The binder covered a mostly helical surface in the N-terminal half of the bacterial DNA-binding protein HU-B, where charged and polar side chains lay beside nonpolar ones.

Target sequence: MNKTELIAAIAEQSGLTKAEATRALQAFECAVIDELAGGGEVALTGFGTFRAVKVEARNGRNPKTGETILLPAHTAPKFKAGKALKDAVNP

The binder was an antibody Fv with heavy (HC) and light (LC) chains, starting from: VH: QVQLVQSGAEVKKPGASVKVSCKAFGYTKRVYNDHWVRQAPGQGLEWVGWILPRNGETNYAQKFQGRVTMTRDTSISTAYMELSRLRSDDTAVYYCARNRLPVLYLDIWGQGTMVTVSS VL: DIQMTQSPSSVSASVGDRVTIACRASESIDADLNWYQQRPGKAPQLLIYAASVLHSGVPSRFSGSGSGTDFTLTINSLQPEDFATYYCQQMDEDTSTFGGGTKLEIK

Backbone model:
Amino acid sequence: MNKTELIAAIAEQSGLTKAEATRALQAFECAVIDELAGGGEVALTGFGTFRAVKVEARNGRNPKTGETILLPAHTAPKFKAGKALKDAVNP
Amino acid sequence: QVQLVQSGAEVKKPGASVKVSCKAFGYTKRVYNDHWVRQAPGQGLEWVGWILPRNGETNYAQKFQGRVTMTRDTSISTAYMELSRLRSDDTAVYYCARNRLPVLYLDIWGQGTMVTVSS
Amino acid sequence: DIQMTQSPSSVSASVGDRVTIACRASESIDADLNWYQQRPGKAPQLLIYAASVLHSGVPSRFSGSGSGTDFTLTINSLQPEDFATYYCQQMDEDTSTFGGGTKLEIK
Repeated sequence: MNKTELIAAIAEQSGLTKAEATRALQAFECAVIDELAGGGEVALTGFGTFRAVKVEARNGRNPKTGETILLPAHTAPKFKAGKALKDAVNP
Repeated sequence: QVQLVQSGAEVKKPGASVKVSCKAFGYTKRVYNDHWVRQAPGQGLEWVGWILPRNGETNYAQKFQGRVTMTRDTSISTAYMELSRLRSDDTAVYYCARNRLPVLYLDIWGQGTMVTVSS
Repeated sequence: DIQMTQSPSSVSASVGDRVTIACRASESIDADLNWYQQRPGKAPQLLIYAASVLHSGVPSRFSGSGSGTDFTLTINSLQPEDFATYYCQQMDEDTSTFGGGTKLEIK
């Protein structure tokens, strides 16, 4: 299922037009991006939580030379699935 | 309400460089790309490239590779486009415009900056 | 490289007319097509995005349709303020291409 197909499914299930569903999905995406960029979280209780997680610097290895290389710290976006979603995929 | 205000008109000779600025007014926490689009007199719109001010990432149209450099100063909410080795066919109005990630349209435009390249 | 072909390059029409402008992509772009209006001496303004979604504040006499390669902008009951140049635009995450424009003139 791609984004266009998801929009069609949202429109059908909610009674919105495709145009309204498009605007709603884009607003959701924009809100999640802006919140995580600001250091916050988006919690959808029962479904899951979008969050930004700091990943610490660590040593890795050059696979060709075996030399130790620094993998720098960064921030990674993550989704922590809620119980309903976990249960749905493990019947 | 966000406004984009560009620097003033420039007159340059062939071979020179020009640097156009685009300052954003109106506070926002939104994540966006700043695009540059030019329009030669009596001609259509031509996309030059974009910069993501948050991290400085850029992407340029093939035609401008090697001649254009886009930068930003986030402390003053300003994006820049520098075009080098100017020639007469670079005479155009240069617009900045922005899209809020991840949307794929340009809903906010600057007023444009006329750059004239003449001997 | 995606090419955007607009037609006609110009059109003359009267107030109250219905006008249709065409835009064709060189390959499928799904619905990733925008329409802009540019009045003389002004910056472009967004009219329509995602092929058919009206931007906030755009009058309902404007409509867009199409997907894949063939797109149209329609103006129903043309008003005096609609005499301008119209551009289609393909845009993805990486690059963008504008059509050549269609100048709408008063007859």

All structures and binding effects described here were computed, and none was measured. Numbering runs sequentially along each chain, and residues without an HC or LC label belong to the target.

At the start, the third HC binding loop lay across the site, with HC Pro102 against Glu29, Cys30 and Ile33, and HC Val103 against Gln26. HC Arg100 touched Cys30 and formed a salt bridge with Asp34. HC Arg30 and HC Val31 also met Asp34, HC Arg54 reached Ala37, and LC Val53 rested on Ala19 and Thr22. Each candidate was made from, and compared with, the best design so far, called the parent.

With HC Leu101Trp + HC Pro102Ala, predicted affinity decreased sharply. HC Leu101 had only grazed Cys30 and Ile33, whereas the proline had fitted against both and against Glu29. The candidate had no reliable pose. A bulky indole may have crowded the loop, or losing the rigid proline ring may have loosened it.

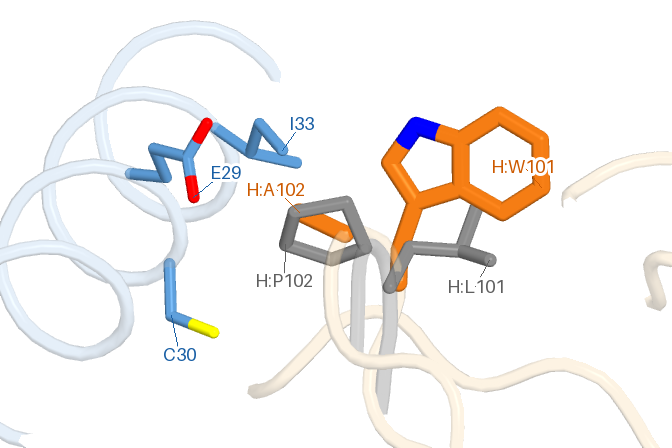
HC Leu101Trp + HC Pro102Ala near Glu29, Cys30 and Ile33, with old side chains gray, new ones orange and target residues blue. Here and below, any dashes link polar atoms that lie close in one sampled model; a bond that most other predictions lack is treated as absent in the text.

HC Pro102Asn left predicted affinity about level. The asparagine kept contact with Ile33, hydrogen-bonded to Glu29 and made a backbone hydrogen bond with Lys3, while HC Tyr105 gained packing and a hydrogen bond at Gln26. However, HC Val31 lost its backbone bond to Asp34, and HC Arg54 let go of Ala37. Gains and losses apparently cancelled, and the parent was kept.

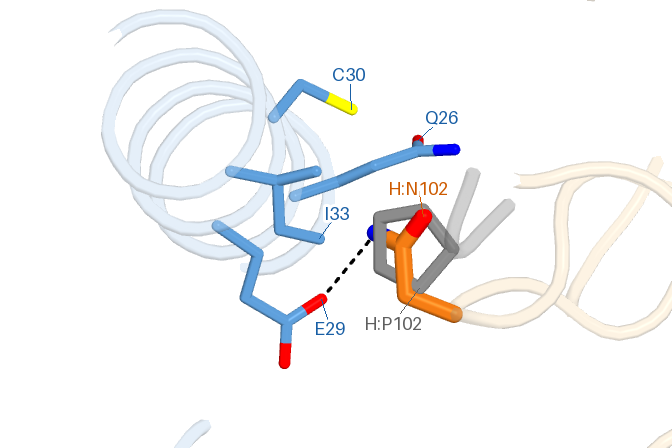
HC Pro102Asn with Gln26, Glu29, Cys30 and Ile33.

The modelled interaction got much weaker with HC Pro102Arg + HC Tyr105Asn. A long, charged side chain replaced the compact ring beside Cys30 and Ile33, and a tyrosine that had brushed Gln26 was removed. Arginine may have fitted this partly nonpolar patch poorly, but no dependable pose emerged, and neither edit was tried alone.

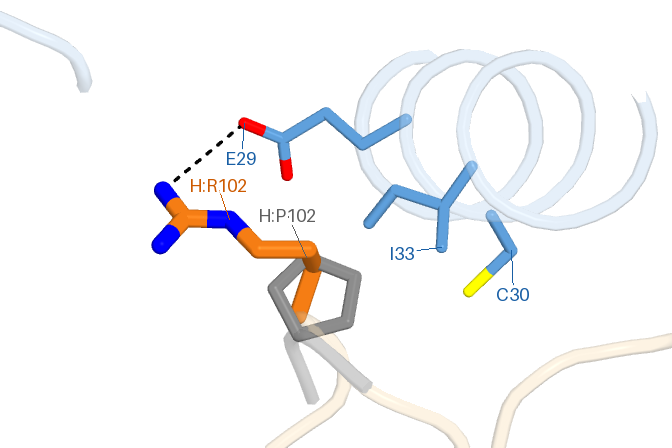
HC Pro102Arg beside Glu29, Cys30 and Ile33.

HC Val31Lys + HC Val103Arg caused a large decrease in predicted affinity. The valines had lain against Ile33 and Gln26, respectively, and their replacements could not be placed with confidence. Long, flexible cations were plausibly poor substitutes for short, branched side chains at one or both positions.

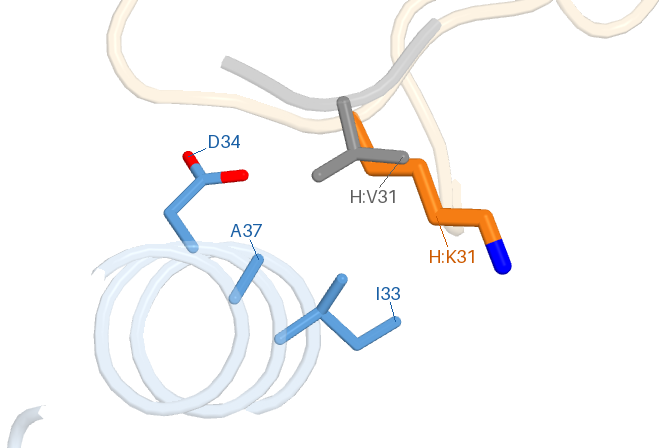
HC Val31Lys, laid onto the parent's pose, near Ile33, Asp34 and Ala37.

After HC Arg30Ala + HC Tyr105His, the modelled interaction was essentially unchanged, and the parent stayed. Alanine gave up most of the arginine's contact with Asp34, while histidine brushed Gln26 as the tyrosine had. Neither original side chain seemed to contribute much.

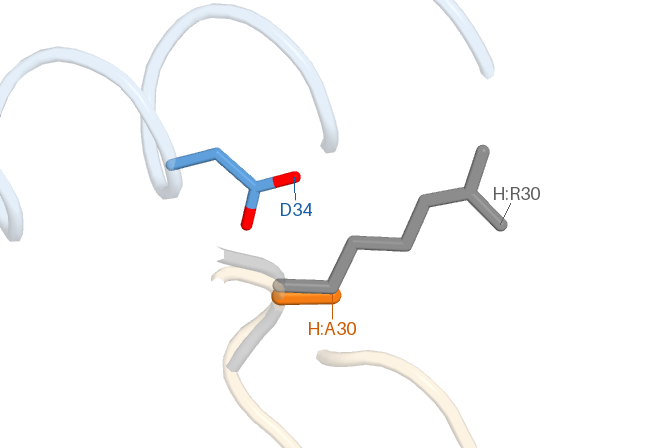
HC Arg30Ala next to Asp34.

LC Tyr49Asn increased predicted affinity and became part of the parent. At this framework position, tyrosine had only skimmed Arg23 and Gln26, whereas asparagine formed a hydrogen bond with Gln26. Amides can both donate and accept hydrogen bonds, and the shorter side chain probably met the glutamine at a better distance.

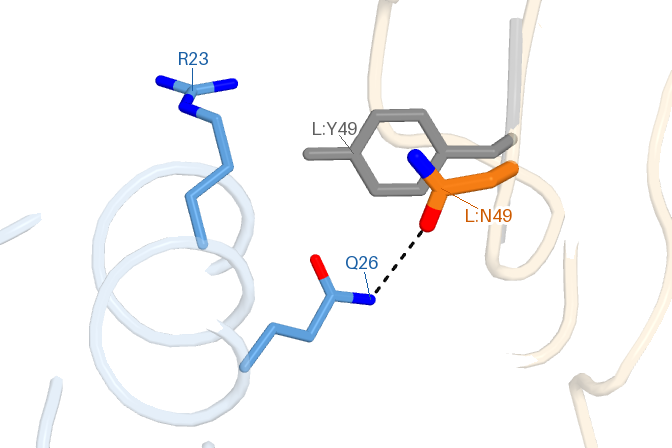
LC Tyr49Asn with Arg23 and Gln26.

LC Ala50Ser + LC Val53Gln made the modelled interaction far weaker. In the parent, the alanine lay lightly against Thr22 and Gln26, and the valine covered Ala19, Thr22 and Arg23. The new contacts were uncertain because no trustworthy pose resulted. Both edits added polar groups, which may have cost more to strip of water than they repaid.

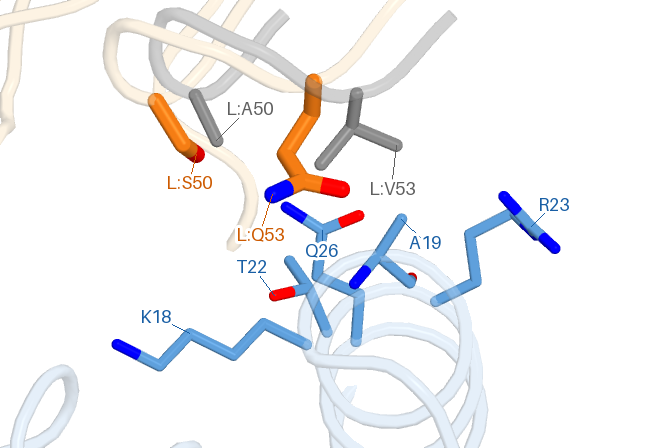
LC Ala50Ser + LC Val53Gln near Lys18, Ala19, Thr22, Arg23 and Gln26.

Predicted affinity decreased with HC Arg54Tyr. Like the arginine, the tyrosine rested on Ala37 and hydrogen-bonded to its backbone, so the contacts did not explain the loss.

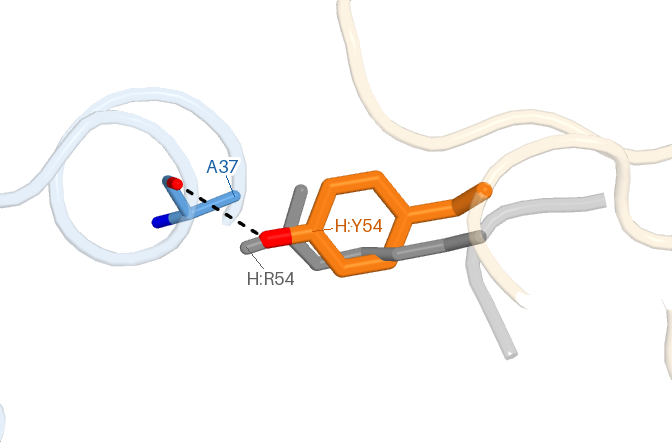
HC Arg54Tyr beside Ala37.

With HC Val103Leu + LC Ser52Tyr, the modelled interaction got stronger, and both edits were carried forward. Leucine, one carbon longer than valine, kept the contact with Gln26 and also reached Cys30. The serine had lacked a steady partner, but tyrosine lay against Lys18 and Ala19 and hydrogen-bonded to Thr22. Either gain in coverage could have accounted for the result.

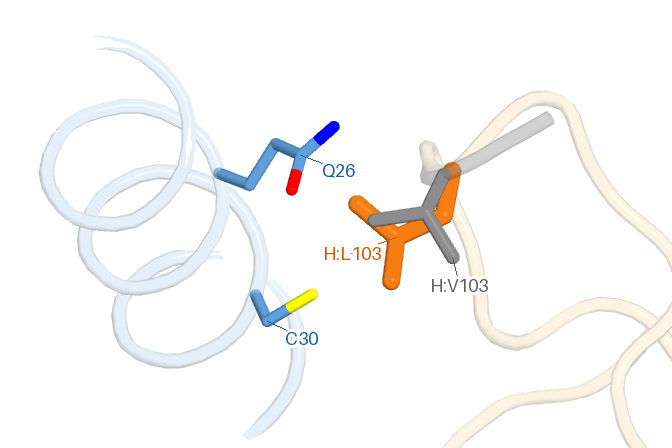
HC Val103Leu with Gln26 and Cys30.

HC Leu101Ile made no appreciable difference to predicted affinity and was not retained. Both isomers only grazed Cys30 and Ile33, so moving the branch point presumably changed little that the target encountered.

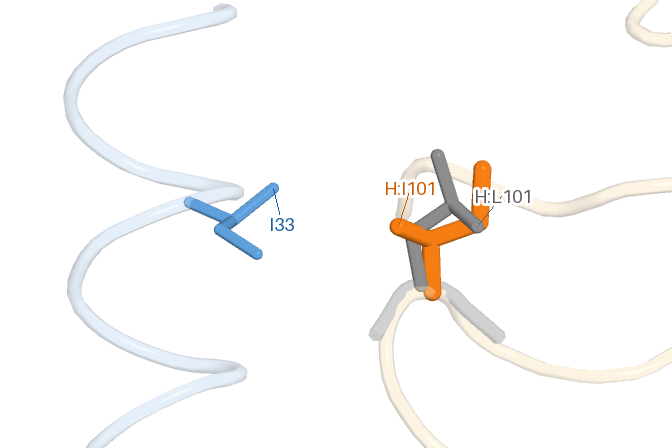
HC Leu101Ile near Ile33.

For HC Pro102Lys + LC Val53Arg, predicted affinity decreased steeply, and no credible pose was found. The proline had fitted against Glu29, Cys30 and Ile33, and the valine against Ala19, Thr22 and Arg23. Both compact side chains became long cations, and the new arginine may also have been repelled by Arg23, though the pair could not be separated.

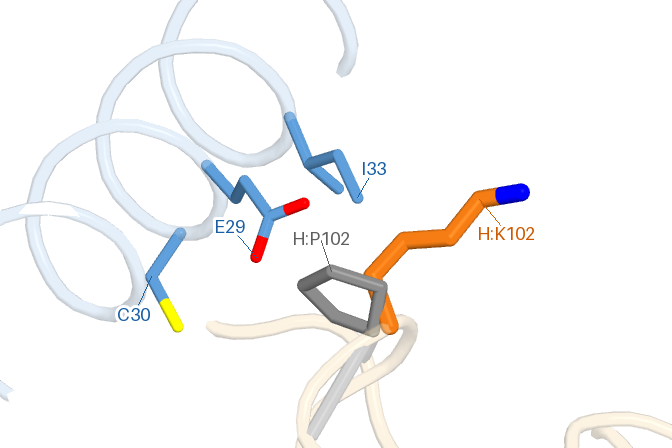
HC Pro102Lys, laid onto the parent's pose, near Glu29, Cys30 and Ile33.

The candidate carrying HC Arg54Ala + LC Asp30Ser had a weaker modelled interaction. Alanine kept neither the packing nor the hydrogen bond at Ala37. The serine hydrogen-bonded to Thr4, which the aspartate had scarcely reached, but that gain apparently fell short of compensating.

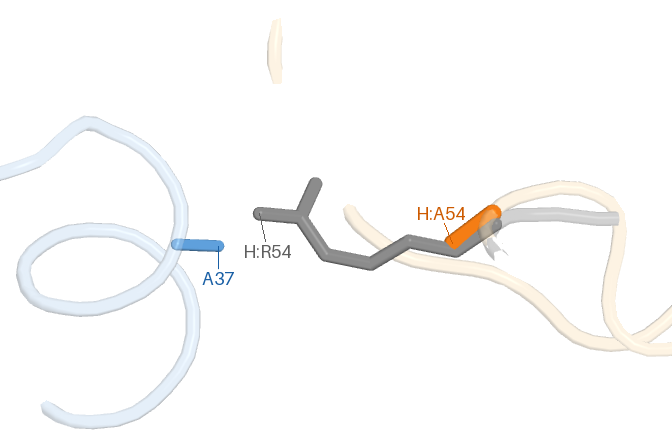
HC Arg54Ala beside Ala37.

LC Ala31Tyr + LC Tyr52Asp decreased predicted affinity. The new LC Tyr31 leaned on Thr4 and Lys18, where alanine had merely brushed Thr4. LC Asp52 formed a salt bridge with Lys18 but gave up the ring's packing on Lys18 and Ala19 and the hydrogen bond to Thr22. Surface salt bridges compete with water, and this one may have been worth less than the contacts it replaced.

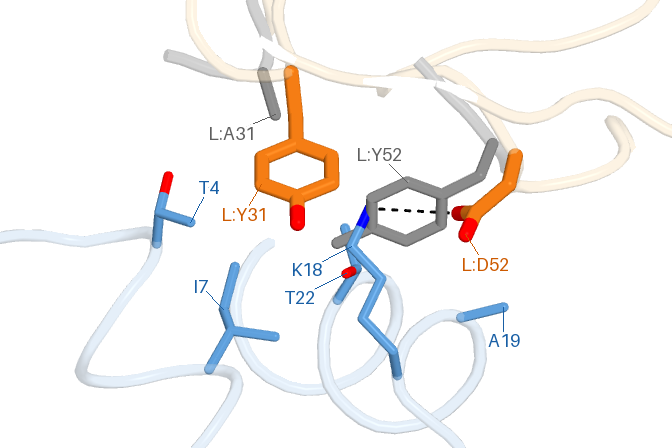
LC Ala31Tyr + LC Tyr52Asp with Thr4, Ile7, Lys18, Ala19 and Thr22.

HC Arg30Tyr + HC Glu57Asn strengthened the modelled interaction, and this candidate became the parent. The tyrosine touched Asp34 less than the arginine had, and neither residue at HC position 57 made steady contact with the target. The contacts therefore offered no explanation, and neither edit could be credited alone.

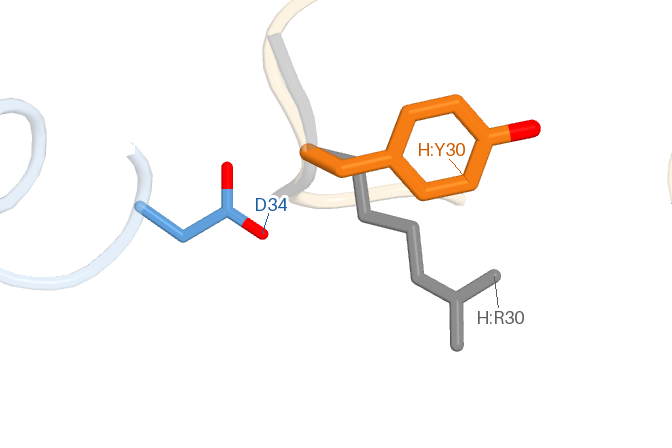
HC Arg30Tyr next to Asp34.

Predicted affinity held roughly steady with LC Ala50His, so the parent remained. Alanine had skimmed Thr22 and Gln26, and the larger ring settled against Ile7 and Thr22. Meanwhile LC Val53 lost its contact with Ala19, which may have offset the gain.

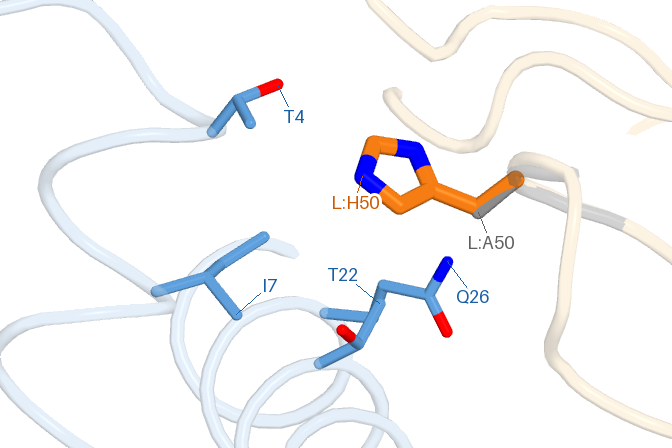
LC Ala50His with Thr4, Ile7, Thr22 and Gln26.

HC Val31Arg weakened the modelled interaction. Valine had packed against Ile33 and made a backbone hydrogen bond with Asp34, whereas arginine only brushed Ile33, Asp34 and Ala37. HC Arg54 also lost its hold on Ala37, suggesting that the longer side chain disturbed the neighbouring loop.

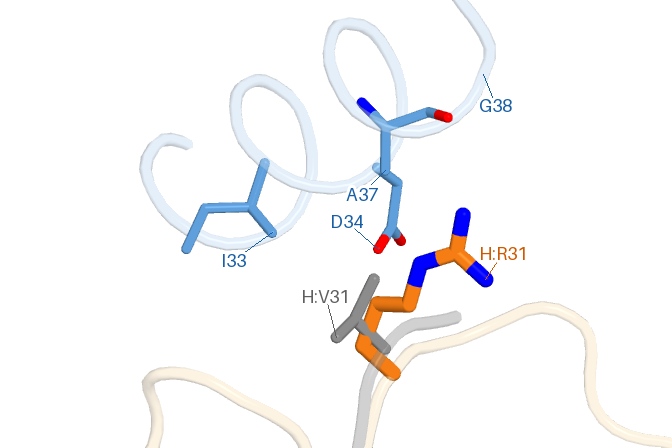
HC Val31Arg near Ile33, Asp34, Ala37 and Gly38.

With HC Arg54Met + LC Asp30Thr, predicted affinity decreased. Methionine, long but lacking arginine's hydrogen-bond donors, hardly touched Ala37. Threonine lost the aspartate's faint contacts with Asn2 and Thr4. The loss at Ala37 seemed the likelier cause, although this candidate did not isolate it.

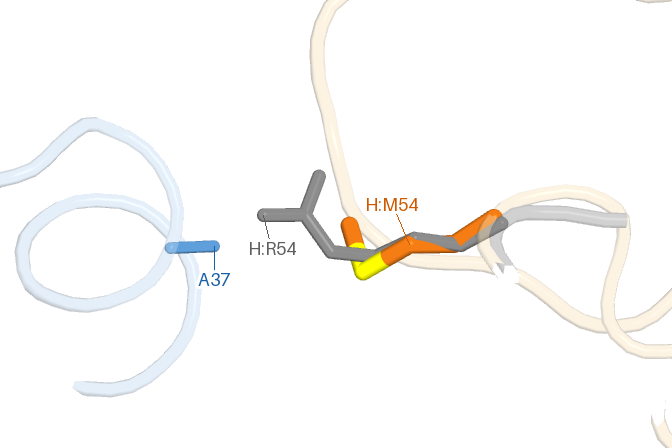
HC Arg54Met beside Ala37.

The best design overall carried HC Arg30Tyr + HC Glu57Asn + HC Val103Leu + LC Tyr49Asn + LC Ser52Tyr. Its predicted affinity was far higher than that of the start, and its interface was modelled with moderate confidence.

Final sequence: VH: QVQLVQSGAEVKKPGASVKVSCKAFGYTKYVYNDHWVRQAPGQGLEWVGWILPRNGNTNYAQKFQGRVTMTRDTSISTAYMELSRLRSDDTAVYYCARNRLPLLYLDIWGQGTMVTVSS VL: DIQMTQSPSSVSASVGDRVTIACRASESIDADLNWYQQRPGKAPQLLINAAYVLHSGVPSRFSGSGSGTDFTLTINSLQPEDFATYYCQQMDEDTSTFGGGTKLEIK

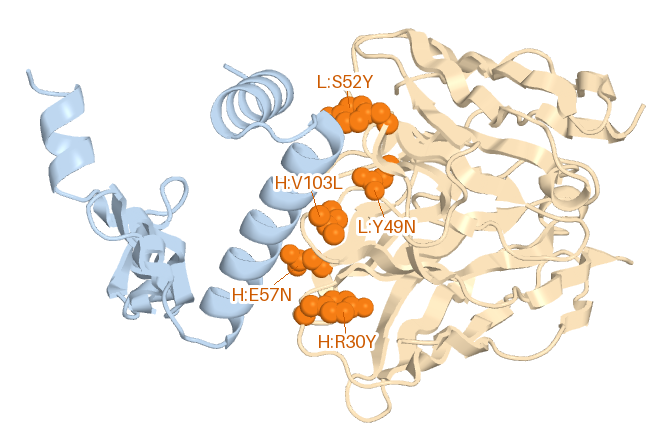
The whole final complex, with the target pale blue, the binder pale orange and side chains that differ from the start as orange spheres.

Against this target, the predictions favored compact nonpolar side chains on the helical surface: HC Val31 on Ile33, HC Pro102 across Glu29, Cys30 and Ile33, HC Leu103 on Gln26 and Cys30, and LC Val53 across Ala19, Thr22 and Arg23. Around them, the favored design placed a short amide at LC 49 for Gln26, arginine at HC 54 for the Ala37 backbone, and tyrosine at LC 52 to cover Lys18 and Ala19 while bonding to Thr22. HC Arg100 paired with Asp34 but was never varied. Single edits supported HC Val31, HC Arg54 and LC Asn49, while the other preferences rested on paired edits.

The predictions disfavored replacing HC Arg54, trading the LC 52 ring for a charge, and putting long, charged side chains at the compact packing positions, although neutral asparagine was tolerated at HC 102. New contacts tended to bring no predicted benefit when they displaced established ones elsewhere on the helices.